User: The target is a Corynebacterium protein containing a bifunctional DNA primase/polymerase N-terminal domain. This sequence may cover just one domain: MRTCESCGDELTKPRRGPWPKTCGQRCRKRLSRARTTVGTNSNSPYPVAMRALPRWTRAAGKRPITITGAPASTTNPSTWTRFATVENDAHGIMLGDGLGCIDLDDCFTATGELTPLAARIVAKNPKAFIEVSQSGKGLHIFGLRPEGPGIRRGGLEVYSWGRFIRTTGDIYQHGGLEELNV

The starting binder is a 63-residue minibinder: QSEREMEVAARFMRERGVEFDEEAESAFRQFLGLYRIRNPNITEKEVEEIAERFLEVYLKENQ

Where does it sit?

Expert: Its second and third helices face a hydrophobic patch formed by the target's Val48, Ala49, Ala52, Leu53, Leu99 and Leu144, bordered by charged residues including Arg51, Arg82 and Asp97. All structures and outcomes here are model predictions, and experiments might show otherwise.

User: Does Y58W+E61D increase binding, decrease it or leave it unchanged?

Expert: Predicted binding increases, making this the working design. On helix 3, Trp58 covers the target's Val48 as tyrosine does. The shorter Asp61 keeps the salt bridge to the target's Arg51 while escaping its like-charged Glu87. Reduced repulsion may help, though neither substitution is tested alone.

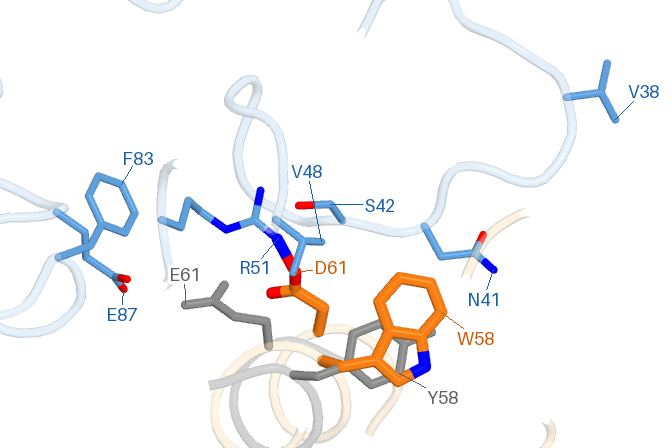
Y58W+E61D near the target's Val48, Arg51 and Glu87, with old side chains gray, new ones orange and target residues blue. Throughout, dashed lines are the polar contacts of just the one model drawn; only those that persist from model to model count as bonds in the text.

User: Does A27L+G33A improve recognition of the target?

Expert: No, predicted recognition worsens, so it is dropped. On helix 2, Ala27 only grazes the target's Val48 and Ala49, and Gly33 its Leu144. Larger residues may not fit, but the mutant has no reliable placement to inspect.

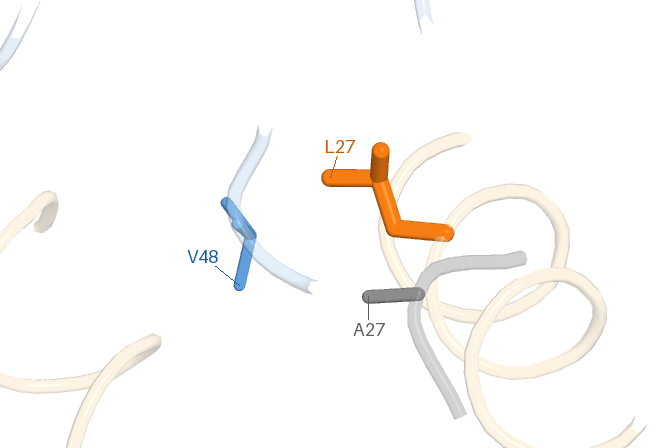
A27L beside the target's Val48.

User: Is I50R+N62Q harmful or helpful to the complex?

Expert: Helpful in the model, and both carry forward. Position 50 has no lasting target contact either way, while the longer Gln62 reaches the target's Gly39. The binder's Arg38 gains a salt bridge to the target's Glu147, possibly outweighing the binder's Ile37 leaving the target's Leu144 and Arg145.

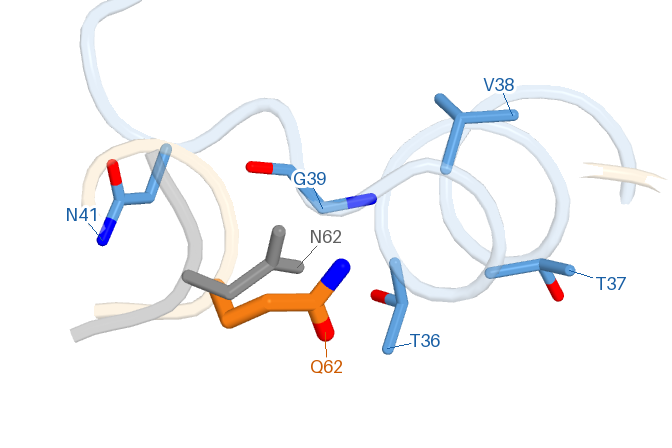
N62Q near the target's Gly39 and Asn41.

User: Should I37H+Q62L keep, gain or lose binding?

Expert: It is expected to lose a great deal and is discarded. Ile37 rests on the target's Gly98 and Pro146, and Gln62 on its Gly39; neither replacement holds a contact. The more polar histidine may suit that nonpolar spot poorly.

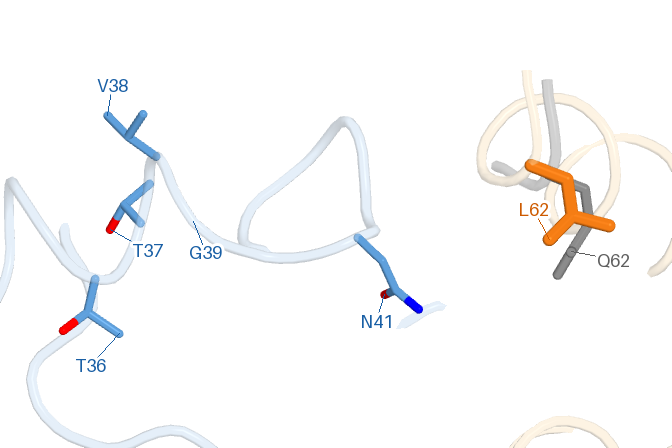
Q62L near the target's Val38 and Gly39.

User: Say whether W58R+Q63N raises binding.

Expert: It doesn't; predicted binding falls sharply, with no dependable pose, and the working design stays. Terminal Gln63 has no stable contact to lose, so the likelier cause is replacing Trp58's ring with a charge beside the target's hydrophobic Val48.

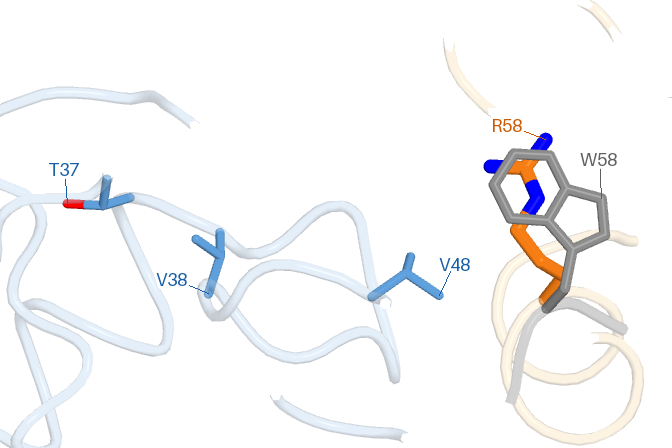
W58R beside the target's Val48.

User: Does S26E+R53M weaken or strengthen the binder's grip?

Expert: It greatly strengthens the modelled grip and becomes the working design. The binder's Arg53 sits against the target's like-charged Arg82, whereas neutral Met53 lies on its Pro54, plausibly trading repulsion for packing. Unlike the uninvolved serine, Glu26 approaches the target's Glu178, seemingly unfavorably, but the binder's Gln30 gains a hydrogen bond to that residue.

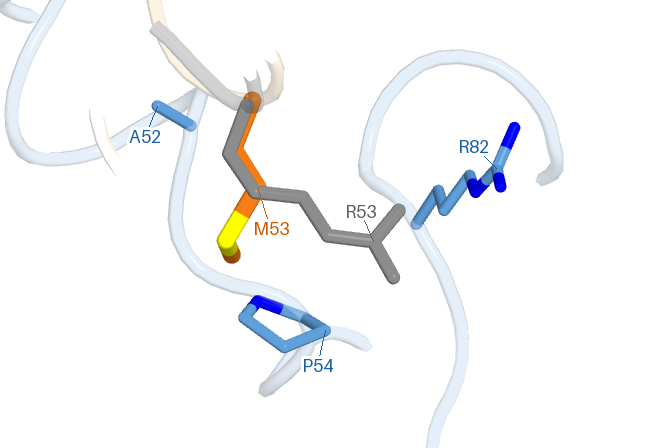
R53M near the target's Pro54 and Arg82.

User: How would you classify the effect of E26D+F31A+V57S on binding?

Expert: As a large predicted decrease, so it is rejected. Asp26 remains near the target's Glu178. Phe31 covers the target's Ala49, Ala52 and Leu53, and Val57 its Val48, Arg51 and Ala52; their small replacements hardly reach the surface. This probably hollows out the hydrophobic center.

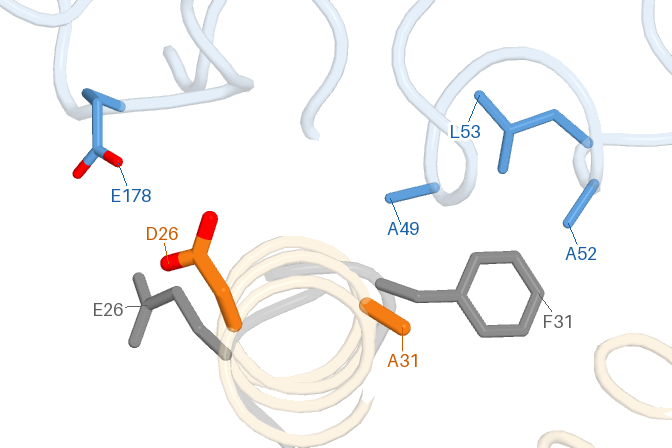
E26D+F31A with the target's Ala49, Ala52, Leu53 and Glu178.

User: Is recognition better with A27Y+G33A+L34V?

Expert: No, it is predicted to be worse, and none is kept. Tyr27 gains packing against the target's Val48, and Ala33 still just brushes its Leu144. Val34 retains the target's Leu53, Gly98 and Leu144 but loses Leu99 and Leu177. Both mutants enlarging positions 27 and 33 fare worse, hinting at crowding.

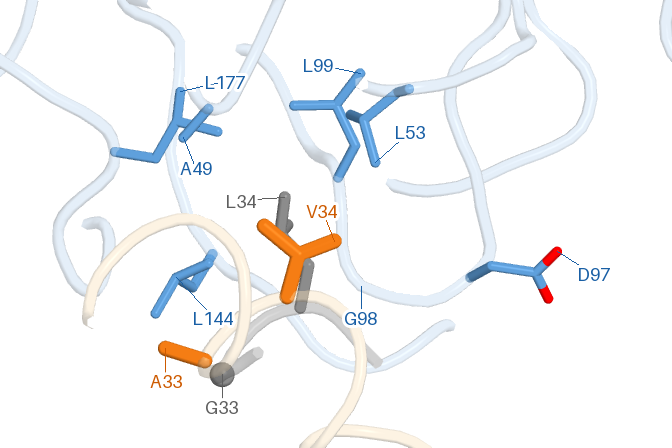
G33A+L34V near the target's Leu53, Leu99, Leu144 and Leu177.

User: Does F54Y+E56A+K60Y help or harm the complex?

Expert: The model finds it very harmful, so it is set aside. Glu56 and Lys60 give up salt bridges to the target's Arg82 and Glu87, with Tyr60 touching its Ala84 instead. Tyr54 keeps the target's Val48, adds Val38 and hydrogen-bonds to Gly39's backbone. However, the binder shifts and loses its Met53 and Trp58 packing, which the new contacts apparently cannot repay.

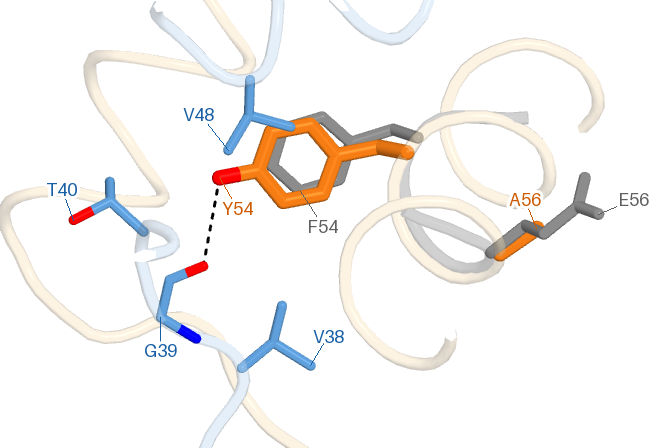
F54Y+E56A near the target's Val38, Gly39 and Val48, with the old binder laid onto the new pose.

User: Is Q30K+E56L expected to keep, gain or lose binding?

Expert: It is expected to lose heavily, with no trustworthy pose, and is not adopted. Gln30 lies against the target's Gly176 and Leu177, hydrogen-bonding to Leu177's backbone and to Glu178. Lysine may not reproduce the amide's geometry, and Leu56 cannot pair with the target's Arg82.

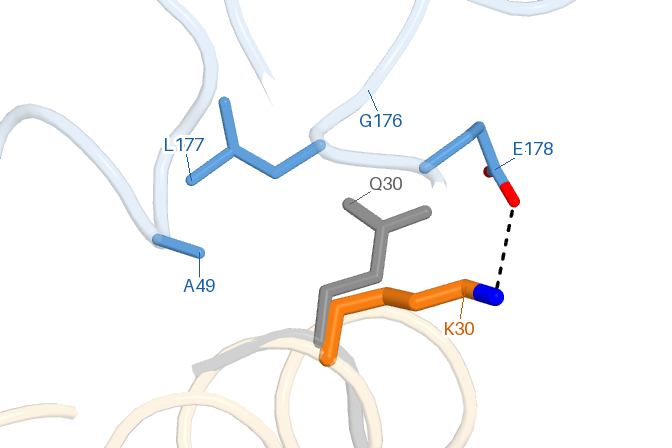
Q30K near the target's Gly176, Leu177 and Glu178.

User: Does F12V+L34V raise binding?

Expert: It doesn't; predicted binding is about flat, and the working design stands. Position 12, on helix 1, stays off the interface. Val34 touches less than leucine but holds the target's Leu53 and Leu99. The binder's Arg38 swaps its salt bridge with the target's Asp97 for a backbone hydrogen bond. Valine seems tolerable at 34.

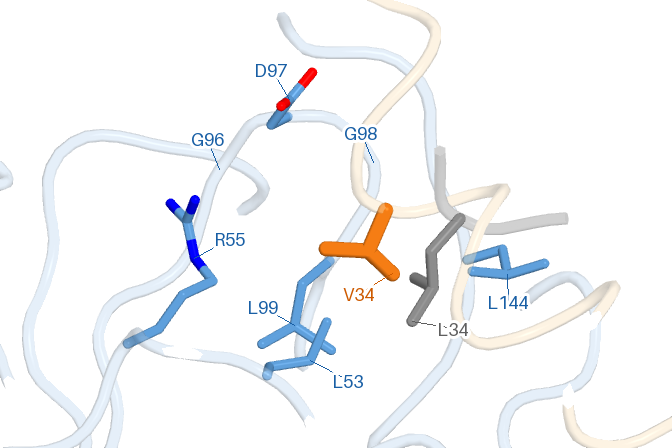
L34V near the target's Leu53, Asp97 and Leu99.

User: What does F31H+R38K do to the grip?

Expert: It weakens the predicted grip severely, leaving no convincing pose, so neither stays. Histidine brings polarity where Phe31 meets the target's Ala49, Ala52 and Leu53. Lysine retains the charge but lacks the broad guanidinium with which Arg38 bridges the target's Asp97 and Glu147. Either could be responsible.

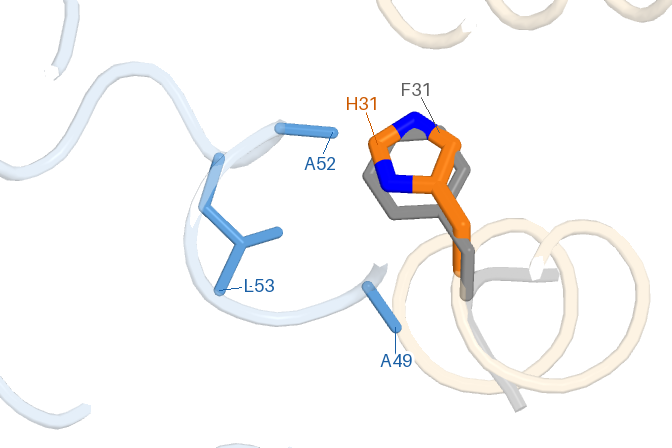
F31H against the target's Ala49, Ala52 and Leu53.

User: With E26D+E56R, is binding increased, decreased or unchanged?

Expert: Essentially unchanged in the prediction, so nothing carries forward. Asp26 withdraws from the target's Glu178, while Arg56 replaces a salt bridge to its Arg82 with like-charged packing. The effects may cancel, or that bridge may matter little.

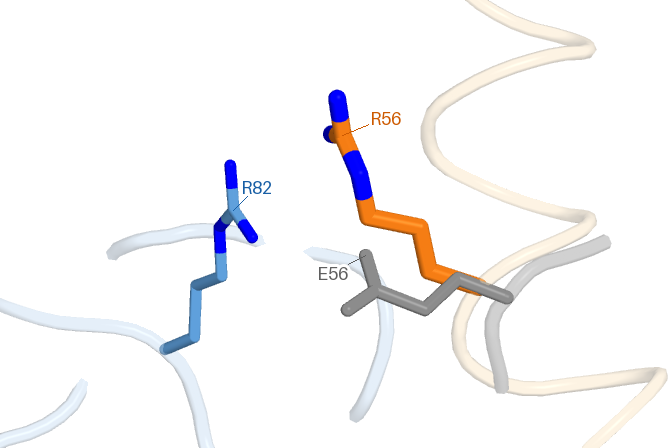
E56R beside the target's Arg82.

User: Does R38L+D61A give improved recognition?

Expert: No, computed recognition is far worse, and it is dropped. Leu38 still touches the target's Asp97 but cannot form salt bridges with it or Glu147. Ala61 merely skims the target's Arg51 and nearby residues. Losing charge pairing on both helices probably explains the decline.

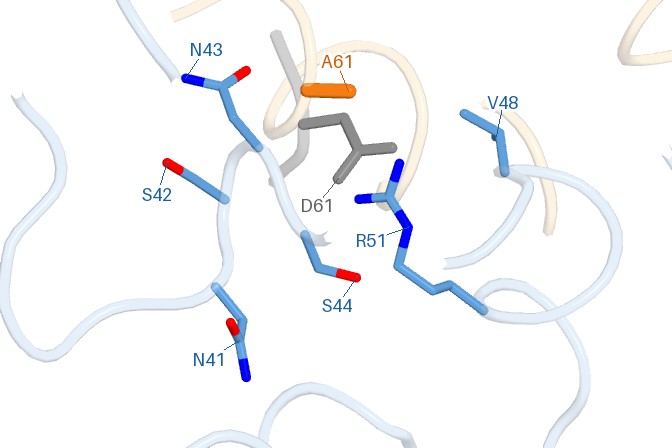
D61A near the target's Ser42, Val48 and Arg51.

User: Is L34K+I37A harmful or helpful?

Expert: Very harmful by prediction, with no settled pose, so it is discarded. Lysine would put a charge where Leu34 nestles among the target's Leu53, Leu99, Leu144 and Leu177. Alanine would also remove much of Ile37's cover of the target's Gly98 and Pro146.

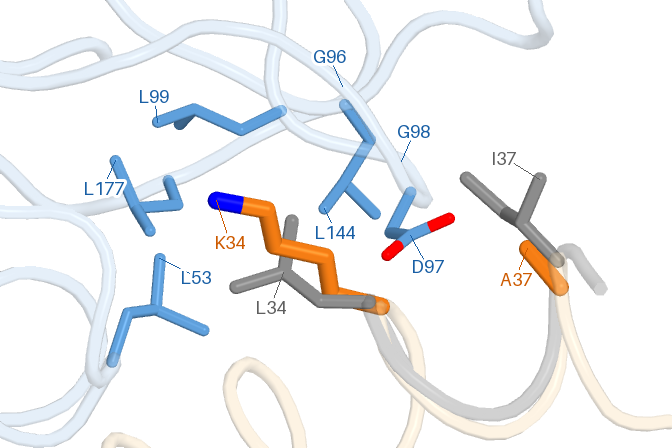
L34K+I37A, laid onto the earlier pose, near the target's Leu53, Gly98, Leu99 and Leu144.

User: Would Q30L+V57Y+K60H keep, gain or lose binding?

Expert: A large loss is predicted, and the working design remains. Without a reliable pose, causes are tentative: Leu30 lacks glutamine's hydrogen-bonding amide, Tyr57 may crowd the target's Ala52, and His60 is a poor substitute for lysine opposite its Glu87.

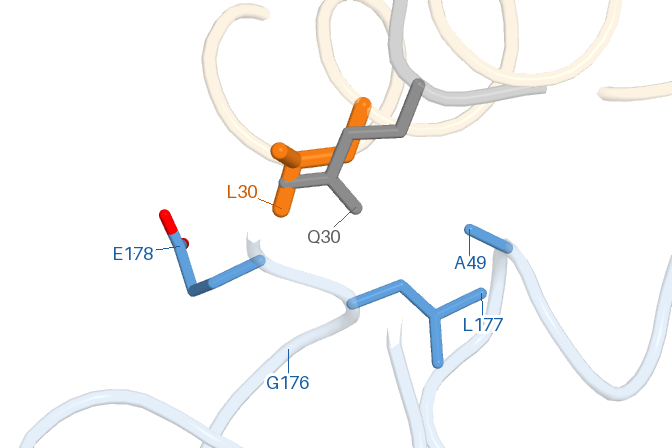
Q30L near the target's Gly176, Leu177 and Glu178.

User: Say whether Q30E+V57L+D61Q raises binding.

Expert: It doesn't; modelled binding drops steeply, the placement is uncertain, and it is rejected. Glu30 would face the target's Glu178 with a like charge and no amide donor. Leu57 adds bulk near the target's Ala52, and Gln61 removes the charge paired with its Arg51. Their shares cannot be separated.

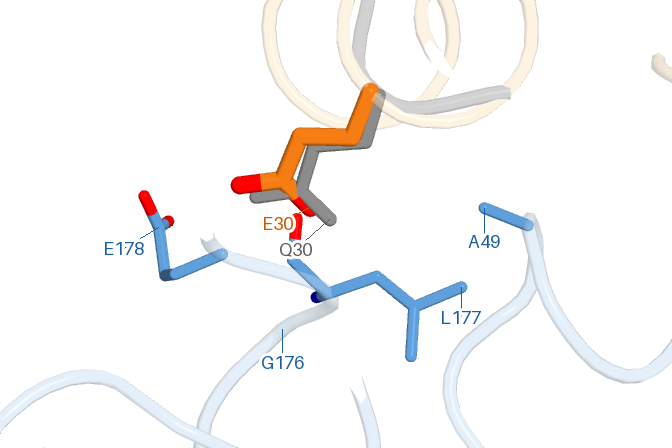
Q30E, laid onto the earlier pose, near the target's Leu177 and Glu178.

User: Does A27G+L34V+I37V weaken or strengthen the grip?

Expert: It strengthens the predicted grip, and all three are kept. Gly27 grazes the target's Val48 and Ala49 as alanine does. Val34 holds the target's Leu53, Gly98 and Leu144, releasing Leu99 and Leu177, while Val37 retains its Gly98 and Pro146. These contacts don't explain the gain, though smaller residues might seat helix 2 better.

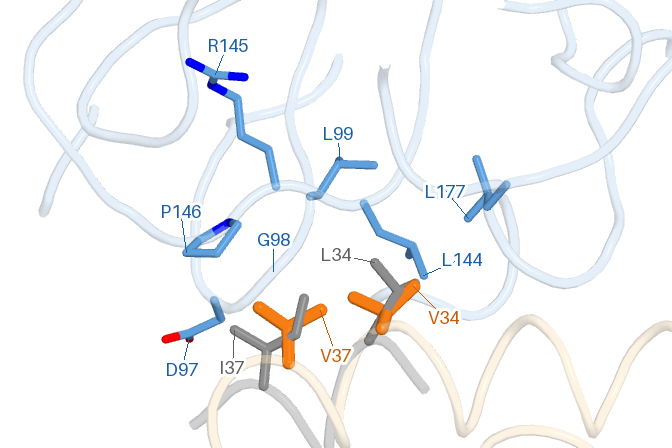
L34V+I37V near the target's Gly98, Leu144 and Pro146.

User: Which design is best overall?

Expert: That mutant, predicted to bind far better than the start, with a confidently modelled interface: QSEREMEVAARFMRERGVEFDEEAEEGFRQFLGVYRVRNPNITEKEVEERAEMFLEVWLKDQQ

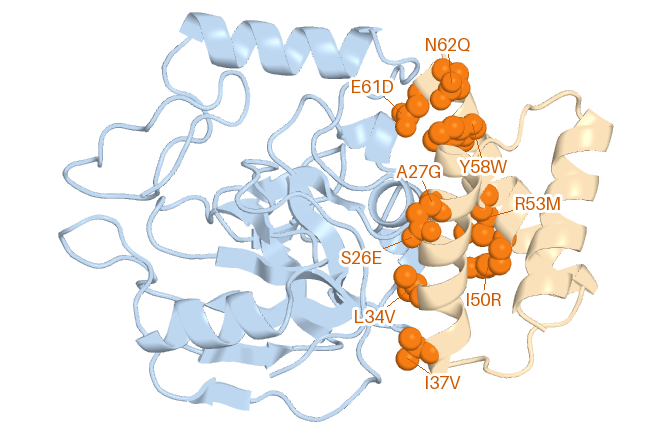
The final complex, with the target pale blue, the binder pale orange and side chains that differ from the start as orange spheres.

User: What does this target want from a binder?

Expert: The predictions favor a hydrophobic center: Phe31 and compact Val57 around the target's Ala52, Phe54 on its Val48, and valines at 34 and 37 along its Leu53, Gly98, Leu144 and Pro146. Neutral Met53 suits the target's Pro54, and the better designs keep an aromatic at 58.

Around that center, they favor Gln30 bonding to the backbone of the target's Leu177, Arg38 pairing with its Asp97 and Glu147, Asp61 with its Arg51, and Gln62 reaching the loop around its Asn41. The charge at 56 appears more negotiable.

Since the substitutions come in groups, these preferences are inferences. The predictions argue against bulk at 27 and 33, charged or polar residues in the hydrophobic center, arginine at 53, and replacing Gln30 or Arg38.